# Exploring a nanobody's interface with a HicA family toxin

The target is a bacterial addiction module toxin of the HicA family.

Target sequence: MPRIPPIKADKLIKIFLRNGFILKRIKGSHHILVNNEGEKRVIIPYHQGKTLGKGLTVSIIKDAGLTPEEFLKLLRKK

Starting nanobody, numbered sequentially along the chain: EVQLVESGGGLVQPGGSLTLSCAASGFTFSSTHMAWYRQAPGKKRELVAYITYDGTTSYMKSVKGRFTISRDNAKNSVYLQMNSLRAEDTAVYYCAAAEPGRKAPYWGQGTLVTVSS

The predicted pose of the binder on its target:
């Protein structure tokens, strides 16, 4: 069963920027990214908290319109 | 004390070029994402360009292909090369630092860019 590994916020931001998303806005620690059509919107908090990541990461990937398998392909690509 | 000092603004004709600079101090620059914003009179401040601490960039659609953001971690500086300038690019340009966990970015005082014939 493929699993999404823990990913730091800055790496997740970079993956989306390299894969059809642009940074629309920074609101506080939140980086708001949209795809080229503007139909998908993700909000990525840029800060260090307690053990964060897997649940929030999966939610962000869903908001981007990706399955876990599609996301893993992007992660492996670079 | 955090300081962001912009320079390089001025009056330029349409089609011209300018390079903006931002000198940063008072925080760990090499671990901080940097951005350029602009604000034209009567308009909301808008994100122009963004660069992660390790060099990944993003641009607003209207400047993509014309503007280039870059950084020099050794000089604690971020730059905006602006080419093919248009009247719509007229604005005060602000350097901003997005420090991890901080609610609001640090802001510079701004540098005015005027594109006029």
């Amino acid at each position: 069963m493929p699993r999404i590994p823990p990913i730091k916020a800055d790496k997740l931001i970079k993956i989306f920027l390299r894969n059809g998303f642009i940074l629309k806005r920074i609101k506080g620690s939140h980086h708001i990214l949209v795809n080229n059509e503007g139909e998908k919107r993700v909000i990525i908090p840029y800060h260090q908290g307690k053990t964060l990541g897997k649940g929030l990461t999966v939610s962000i990937i869903k908001d981007a319109g990706l399955t876990p398998e599609e996301f893993l392909k992007l992660l492996r690509k670079k | 004390e955090v300081q962001l000092v912009e320079s390089g603004g001025g009056l330029v004709q349409p089609g011209g070029s300018l390079t903006l600079s931002c000198a940063a101090s008072g925080f760990t620059f090499s671990s901080t994402h940097m951005a350029w914003y602009r604000q034209a009179p009567g308009k909301k401040r808008e994100l122009v360009a963004y660069i992660t601490y390790d060099g990944t960039t993003s641009y607003m659609k209207s400047v993509k292909g014309r503007f280039t953001i870059s950084r020099d971690n050794a000089k604690n500086s971020v730059y905006l090369q602006m080419n093919s300038l248009r009247a719509e690019d007229t604005a005060v340009y602000y350097c901003a630092a997005a420090e991890p966990g901080r609610k609001a970015p640090y802001w510079g005082q701004g540098t005015l860019v005027t594109v006029s014939s």

All structures here are modeled, and every effect on binding is a prediction, not a measurement.

## CDR2 against the target's helix and strands

The interaction made by the Tyr50→Leu variant is predicted to lose strength against the starting design. In the binder's CDR2, Tyr50 rests on the target's Leu17, Leu23, Ile26 and His31, and also hydrogen bonds to that histidine. With leucine, the binder cannot be placed reliably, which suggests that hydrophobic character alone is not enough here. The starting design remains the current lead.

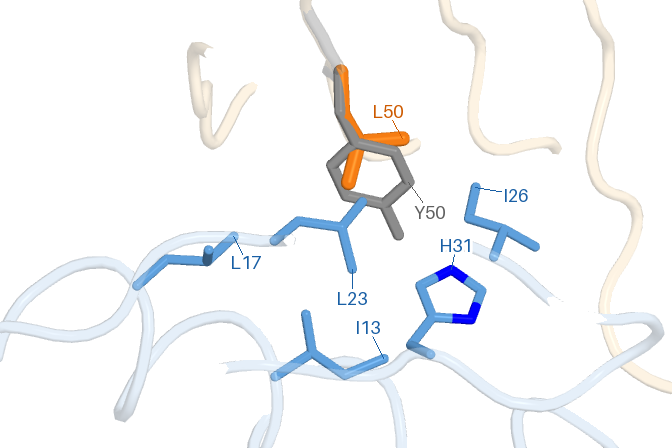
Tyr50→Leu laid onto the earlier pose, with the old side chain gray, the new one orange, and the target's Ile13, Leu17, Leu23, Ile26 and His31 blue. Only one of the repeated predictions is pictured each time, with dashes for its possible hydrogen bonds; only those that persist from model to model count as bonds in the text.

Thr56→Tyr is likely detrimental to binding, relative to the current lead. This CDR2 threonine lies against a target helix, touching Lys14 and Leu17 and hydrogen bonding to Arg18. The variant has no dependable bound structure, perhaps because an aromatic ring is too bulky so close to the helix.

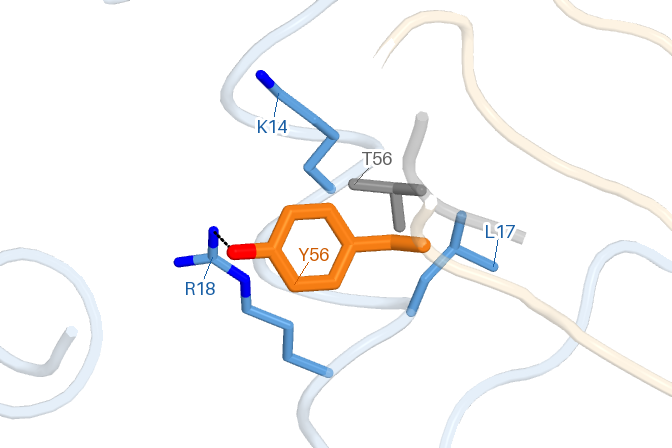
Thr56→Tyr beside the target's Lys14, Leu17 and Arg18.

With Thr56→Asp, predicted binding deteriorates versus the current lead. A negative charge might seem suited to the target's Lys14 and Arg18, but the binder's position becomes uncertain. Aspartate lacks threonine's methyl group and is probably a poor neighbor for the target's nonpolar Leu17.

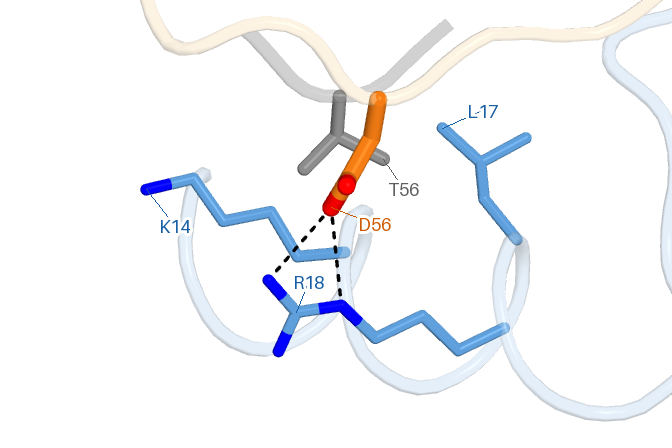
Thr56→Asp with the target's Lys14, Leu17 and Arg18.

The next replacement is Ser58→Arg, and the outcome for modeled binding is a decline. Ser58, also in CDR2, hydrogen bonds to the backbone of the target's Leu23, in a strand. Such a bond needs a close approach, which may leave little room for arginine. No convincing complex emerges, and serine stays.

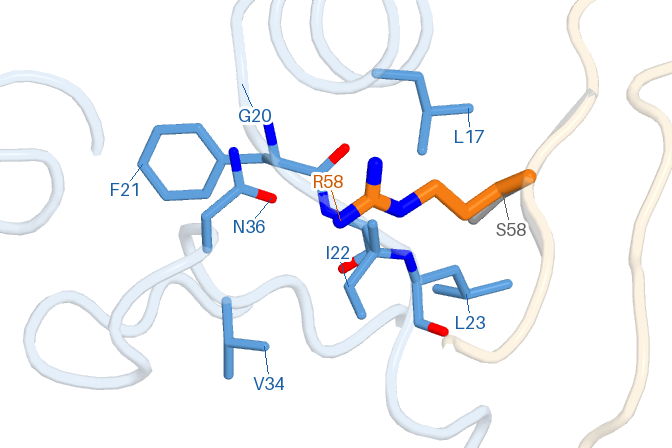
Ser58→Arg laid onto the earlier pose, near target residues including Leu17, Ile22, Leu23 and Asn36.

## CDR3 near the target's His31

Ala98→Asp, when compared with the current lead, produces much tighter predicted binding. The CDR3 alanine only grazes the target's Ile26, His31 and Tyr46. Aspartate reaches farther, hydrogen bonding to His31 and resting against Tyr46, and its carboxylate plausibly gives the histidine a better polar partner.

Other contacts shift too. The binder's Tyr50 gives up both its bond and its packing with the target's His31, and the binder's Tyr53 stops packing against the target's Asp10. Meanwhile, Asp54 in CDR2 gains a salt bridge to the target's Arg18. This variant becomes the current lead.

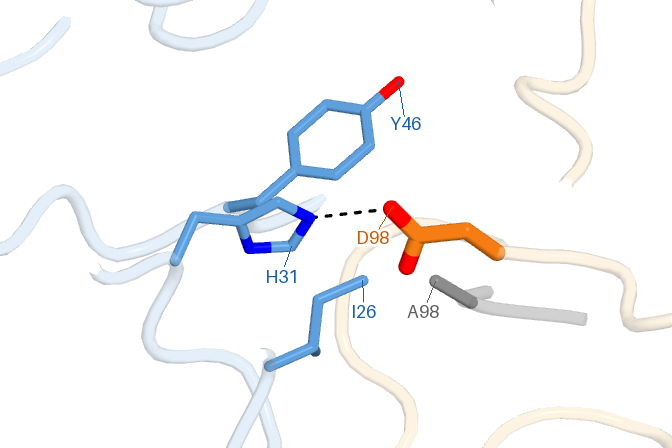
Ala98→Asp among the target's Ile26, His31 and Tyr46.

## Side chains of CDR1 and CDR2

The Tyr50→Ser variant is predicted to lose a great deal of binding strength against the current lead. Tyr50 now covers the target's Leu17, Leu23 and Ile26. A small, polar serine probably leaves much of this hydrophobic patch exposed, and the model settles on no clear binding arrangement.

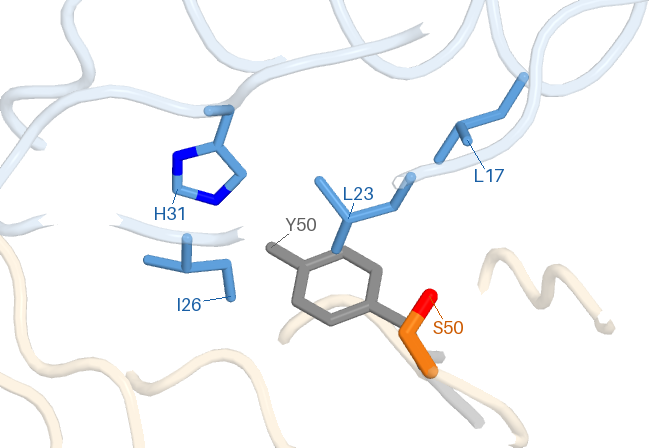
Tyr50→Ser facing the target's Leu17, Leu23, Ile26 and His31.

Tyr50→Val is likely very detrimental to binding, relative to the current lead. Valine is nonpolar, like the target patch under Tyr50, but it is short and branched and presumably cannot span the same surface. Its own contacts are unknown because the modeled complex is unreliable.

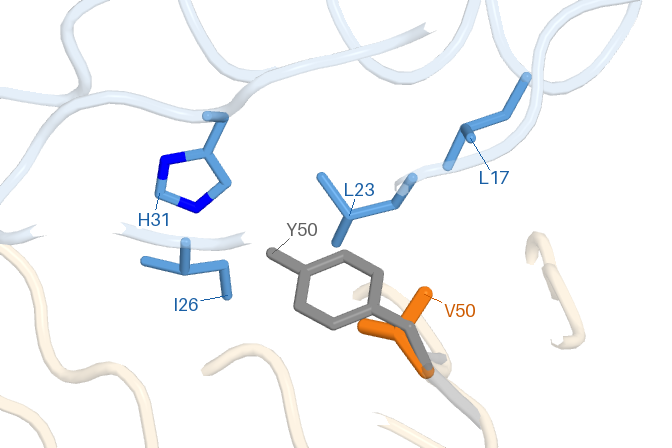
Tyr50→Val laid onto the earlier pose, with the target's Leu17, Leu23, Ile26 and His31.

With His33→Leu, computed binding deteriorates sharply. In the current lead, this CDR1 histidine both hydrogen bonds to the target's Tyr46 and lies against it. Leucine offers neither a polar side chain nor a flat ring. Either loss could matter, and the variant gives no trustworthy structure to separate them.

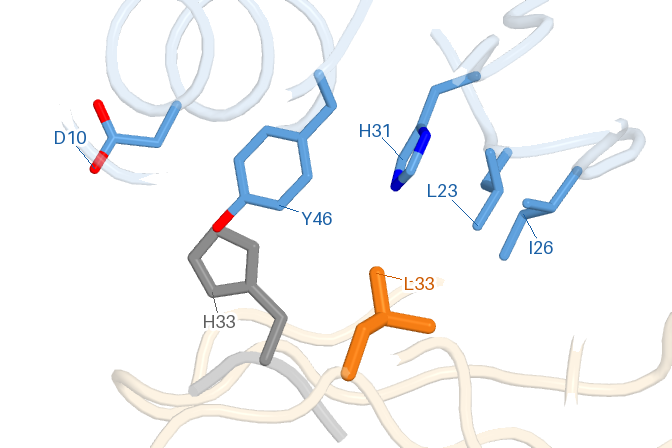
His33→Leu near the target's Asp10, Leu23, Ile26, His31 and Tyr46.

The binder next receives Ser58→Val, and the predicted outcome is a steep decline in binding. In the current lead, Ser58 touches the target's Leu17 as well as bonding to the backbone of Leu23. Valine has no hydroxyl for that bond and adds bulk, which may explain why the variant finds no well-defined placement.

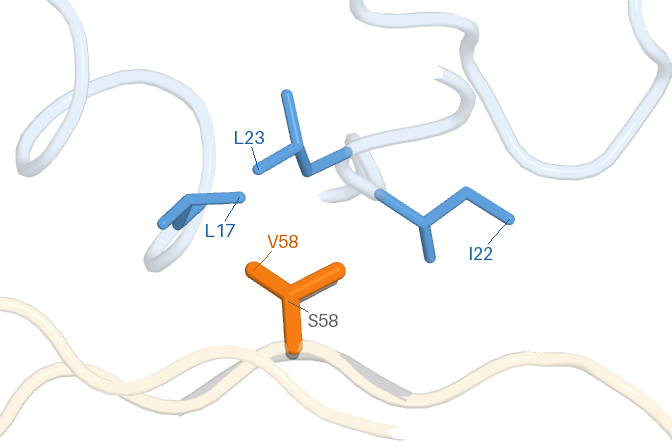
Ser58→Val laid onto the earlier pose, beside the target's Leu17, Ile22 and Leu23.

Tyr50→Phe, when compared with the current lead, produces roughly equivalent predicted binding. Phenylalanine covers the target's Leu17, Leu23 and Ile26 just as tyrosine does, although the binder's Asp54 loses its salt bridge to the target's Arg18. Taken with leucine, serine and valine, this points to the aromatic ring as the useful feature, with the hydroxyl dispensable in this background. The lead keeps Tyr50.

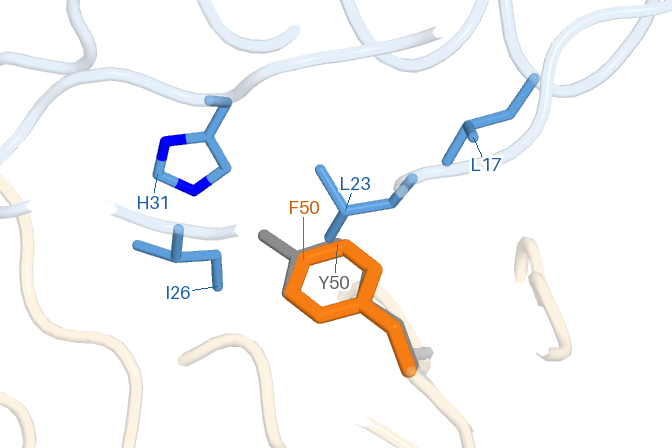
Tyr50→Phe against the target's Leu17, Leu23, Ile26 and His31.

## Across the CDR3 and CDR2 contacts

The interaction made by the Asp98→Ile variant is expected to lose strength against the current lead. Isoleucine touches the target's Ile26 but gives up aspartate's bond to His31 and contact with Tyr46. In CDR2, Tyr50 regains its bond to the target's His31 and Thr56 meets the target's Lys14, while Asp54 loses its bridge to the target's Arg18. The gains apparently do not make up for the missing carboxylate.

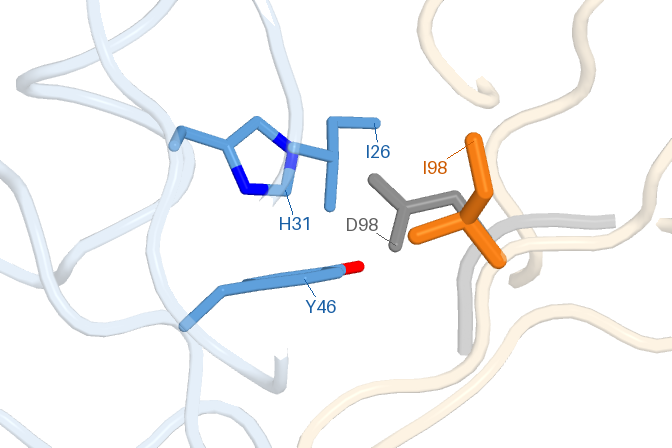
Asp98→Ile among the target's Ile26, His31 and Tyr46.

Thr56→Trp is likely to harm binding severely, relative to the current lead. Threonine touches the target's Leu17 and hydrogen bonds to Arg18, whereas tryptophan only leans on Arg18. As with tyrosine at this position, a large ring seems unable to nestle against the helix.

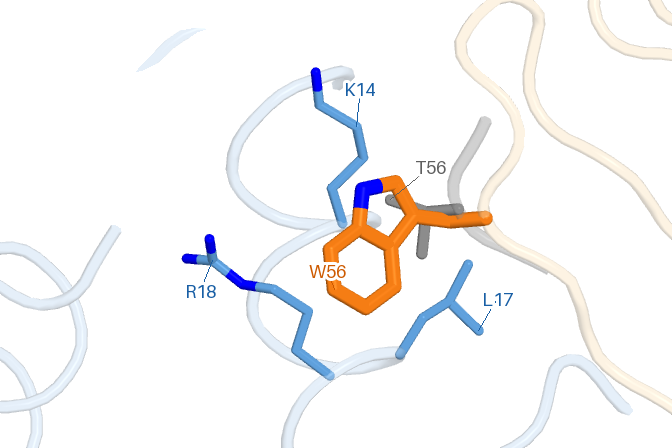
Thr56→Trp beside the target's Lys14, Leu17 and Arg18.

With Pro100→Asn, predicted binding holds about steady. The CDR3 proline lies along a target loop at Tyr46, His47 and Gln48. Asparagine keeps only the His47 contact, and the backbone hydrogen bond between the binder's Gly101 and the target's Tyr46 disappears. The contacts do not explain why this costs so little. Pro100 stays in the lead.

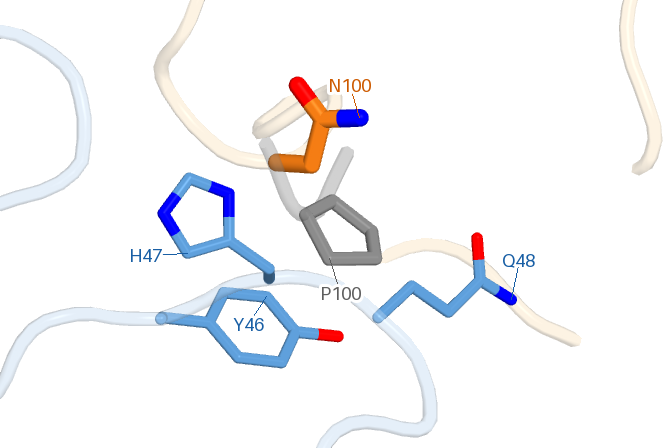
Pro100→Asn along the target's Tyr46, His47 and Gln48.

The next replacement is Thr56→Ile, and the outcome for modeled binding is an improvement. Threonine's contact with the target's Leu17 and bond to Arg18 give way to packing across Lys14, Leu17 and Arg18. Isoleucine branches like threonine but has more nonpolar surface, which probably suits the leucine and the hydrocarbon stems of lysine and arginine.

Nearby, the binder's Tyr53 gains a hydrogen bond to the target's Lys14, and the binder's Asp54 loses its salt bridge to the target's Arg18. Ile56 joins Asp98 in the current lead.

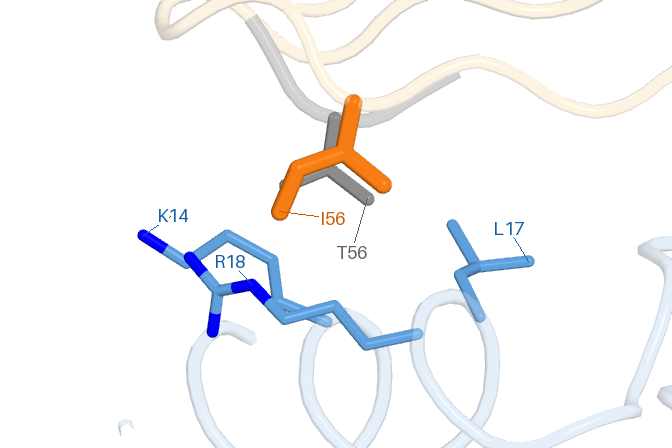
Thr56→Ile against the target's Lys14, Leu17 and Arg18.

Ala104→Gly, when compared with the current lead, produces about the same computed binding. The CDR3 alanine has no consistent contact with the target. Glycine forms a backbone hydrogen bond with the target's Gly28, but the binder's Lys103 loses its own bond to that residue. The exchange appears even, and Ala104 is retained.

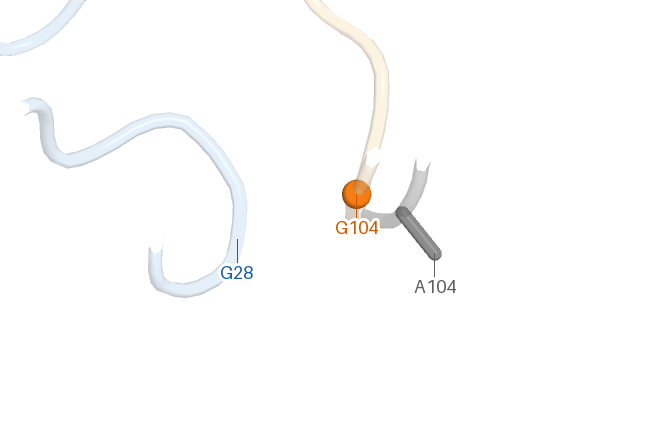
Ala104→Gly near the target's Gly28.

The Ser58→Thr variant is predicted to lose binding strength against the current lead. Threonine preserves the bond to the backbone of the target's Leu23 and adds packing against Leu17 and Leu23, so the contacts alone do not account for the decline. Since arginine and valine also fare poorly, the site may simply be too tight for a larger side chain.

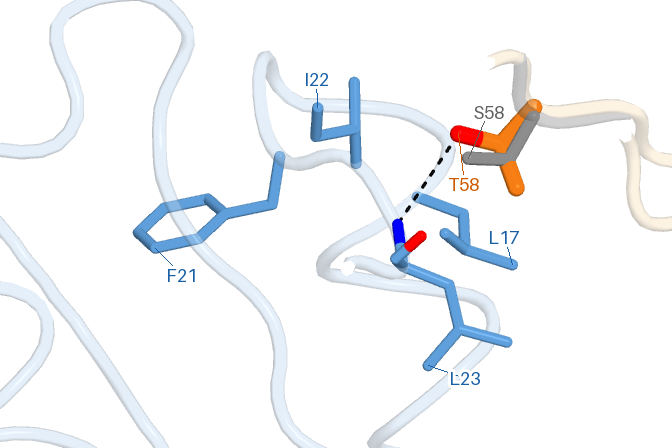
Ser58→Thr with the target's Leu17, Phe21, Ile22 and Leu23.

## Around the target's His31 and Tyr46

Asp98→Thr is likely highly detrimental to binding, relative to the current lead. Aspartate bonds to the target's His31 and rests on Tyr46, while the threonine variant cannot be positioned with any certainty. A neutral hydroxyl with less reach seems a poor substitute for the carboxylate.

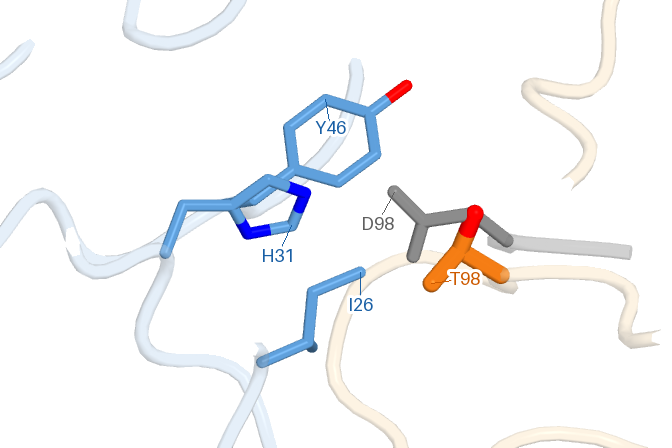
Asp98→Thr near the target's Ile26, His31 and Tyr46.

With Asp98→Glu, predicted binding deteriorates greatly versus the current lead. Glutamate keeps the charge, the bond to the target's His31 and the contact with Tyr46, so no missing interaction explains the result. Its extra methylene may force a strained fit. Asp98 stays.

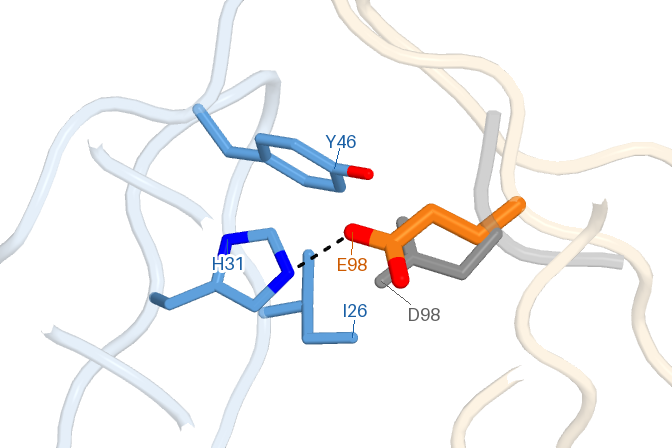
Asp98→Glu among the target's Ile26, His31 and Tyr46.

## CDR2 beside the target's Asp10 and Lys14

The binder receives Tyr53→Asn, and the predicted outcome is an improvement in binding. Tyrosine hydrogen bonds to the target's Asp10 and Lys14, while asparagine bonds only to Lys14. The binder's Asp54 gains packing against that lysine, and the binder's Lys103 loses its backbone bond to the target's Gly28. A compact polar residue may let CDR2 sit more comfortably on the helix, though the contacts leave this open. Asn53 is carried forward.

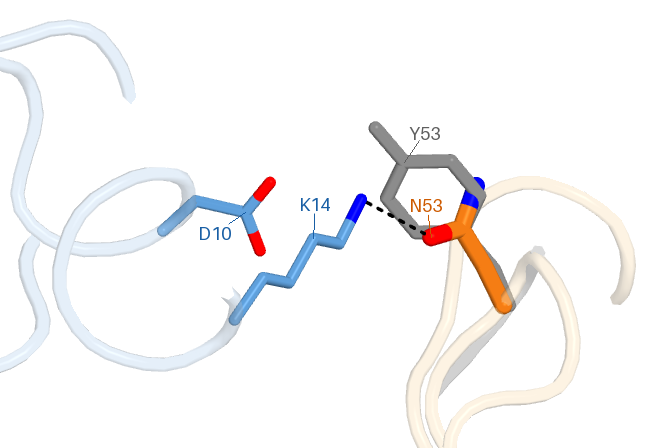
Tyr53→Asn beside the target's Asp10 and Lys14.

## The whole interface

The best design overall is Tyr53→Asn/Thr56→Ile/Ala98→Asp. Its interface is modeled with confidence, and it is predicted to bind far better than the starting nanobody.

Final sequence: EVQLVESGGGLVQPGGSLTLSCAASGFTFSSTHMAWYRQAPGKKRELVAYITNDGITSYMKSVKGRFTISRDNAKNSVYLQMNSLRAEDTAVYYCAADEPGRKAPYWGQGTLVTVSS

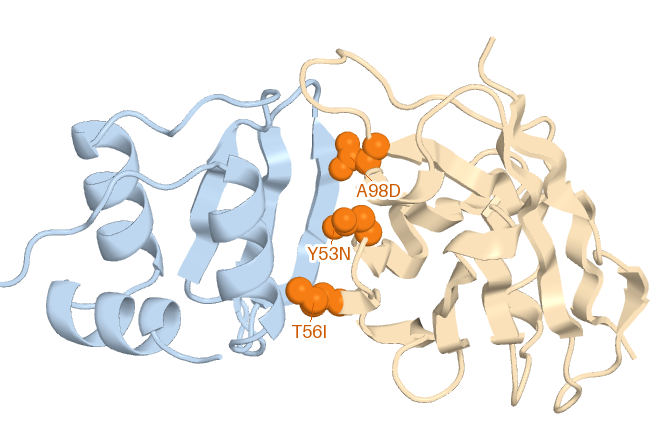
The final complex, with the target pale blue, the binder pale orange, and the binder's Asn53, Ile56 and Asp98 side chains as orange spheres.

The predictions favor closely fitted polar partners for the target's His31 and Tyr46. Aspartate at binder position 98 outperforms alanine, isoleucine, threonine and even glutamate, so both length and chemistry appear to matter. At position 33, histidine is strongly preferred to leucine, and in the final design it hydrogen bonds to the target's Asp10 and Tyr46.

In CDR2, they favor an aromatic ring at position 50 over the target's Leu17 and Leu23, and a little serine at 58 to bond with the backbone of Leu23. Along the target's helix, the preferred residues are a medium-sized, nonpolar isoleucine at 56 and a compact, polar asparagine at 53. CDR3 positions 100 and 104 look more forgiving, though each is tested with only one replacement.

The choices to avoid, by these predictions, are smaller nonaromatic residues at 50, large rings or aspartate at 56, added bulk at 58, and giving up His33 or Asp98.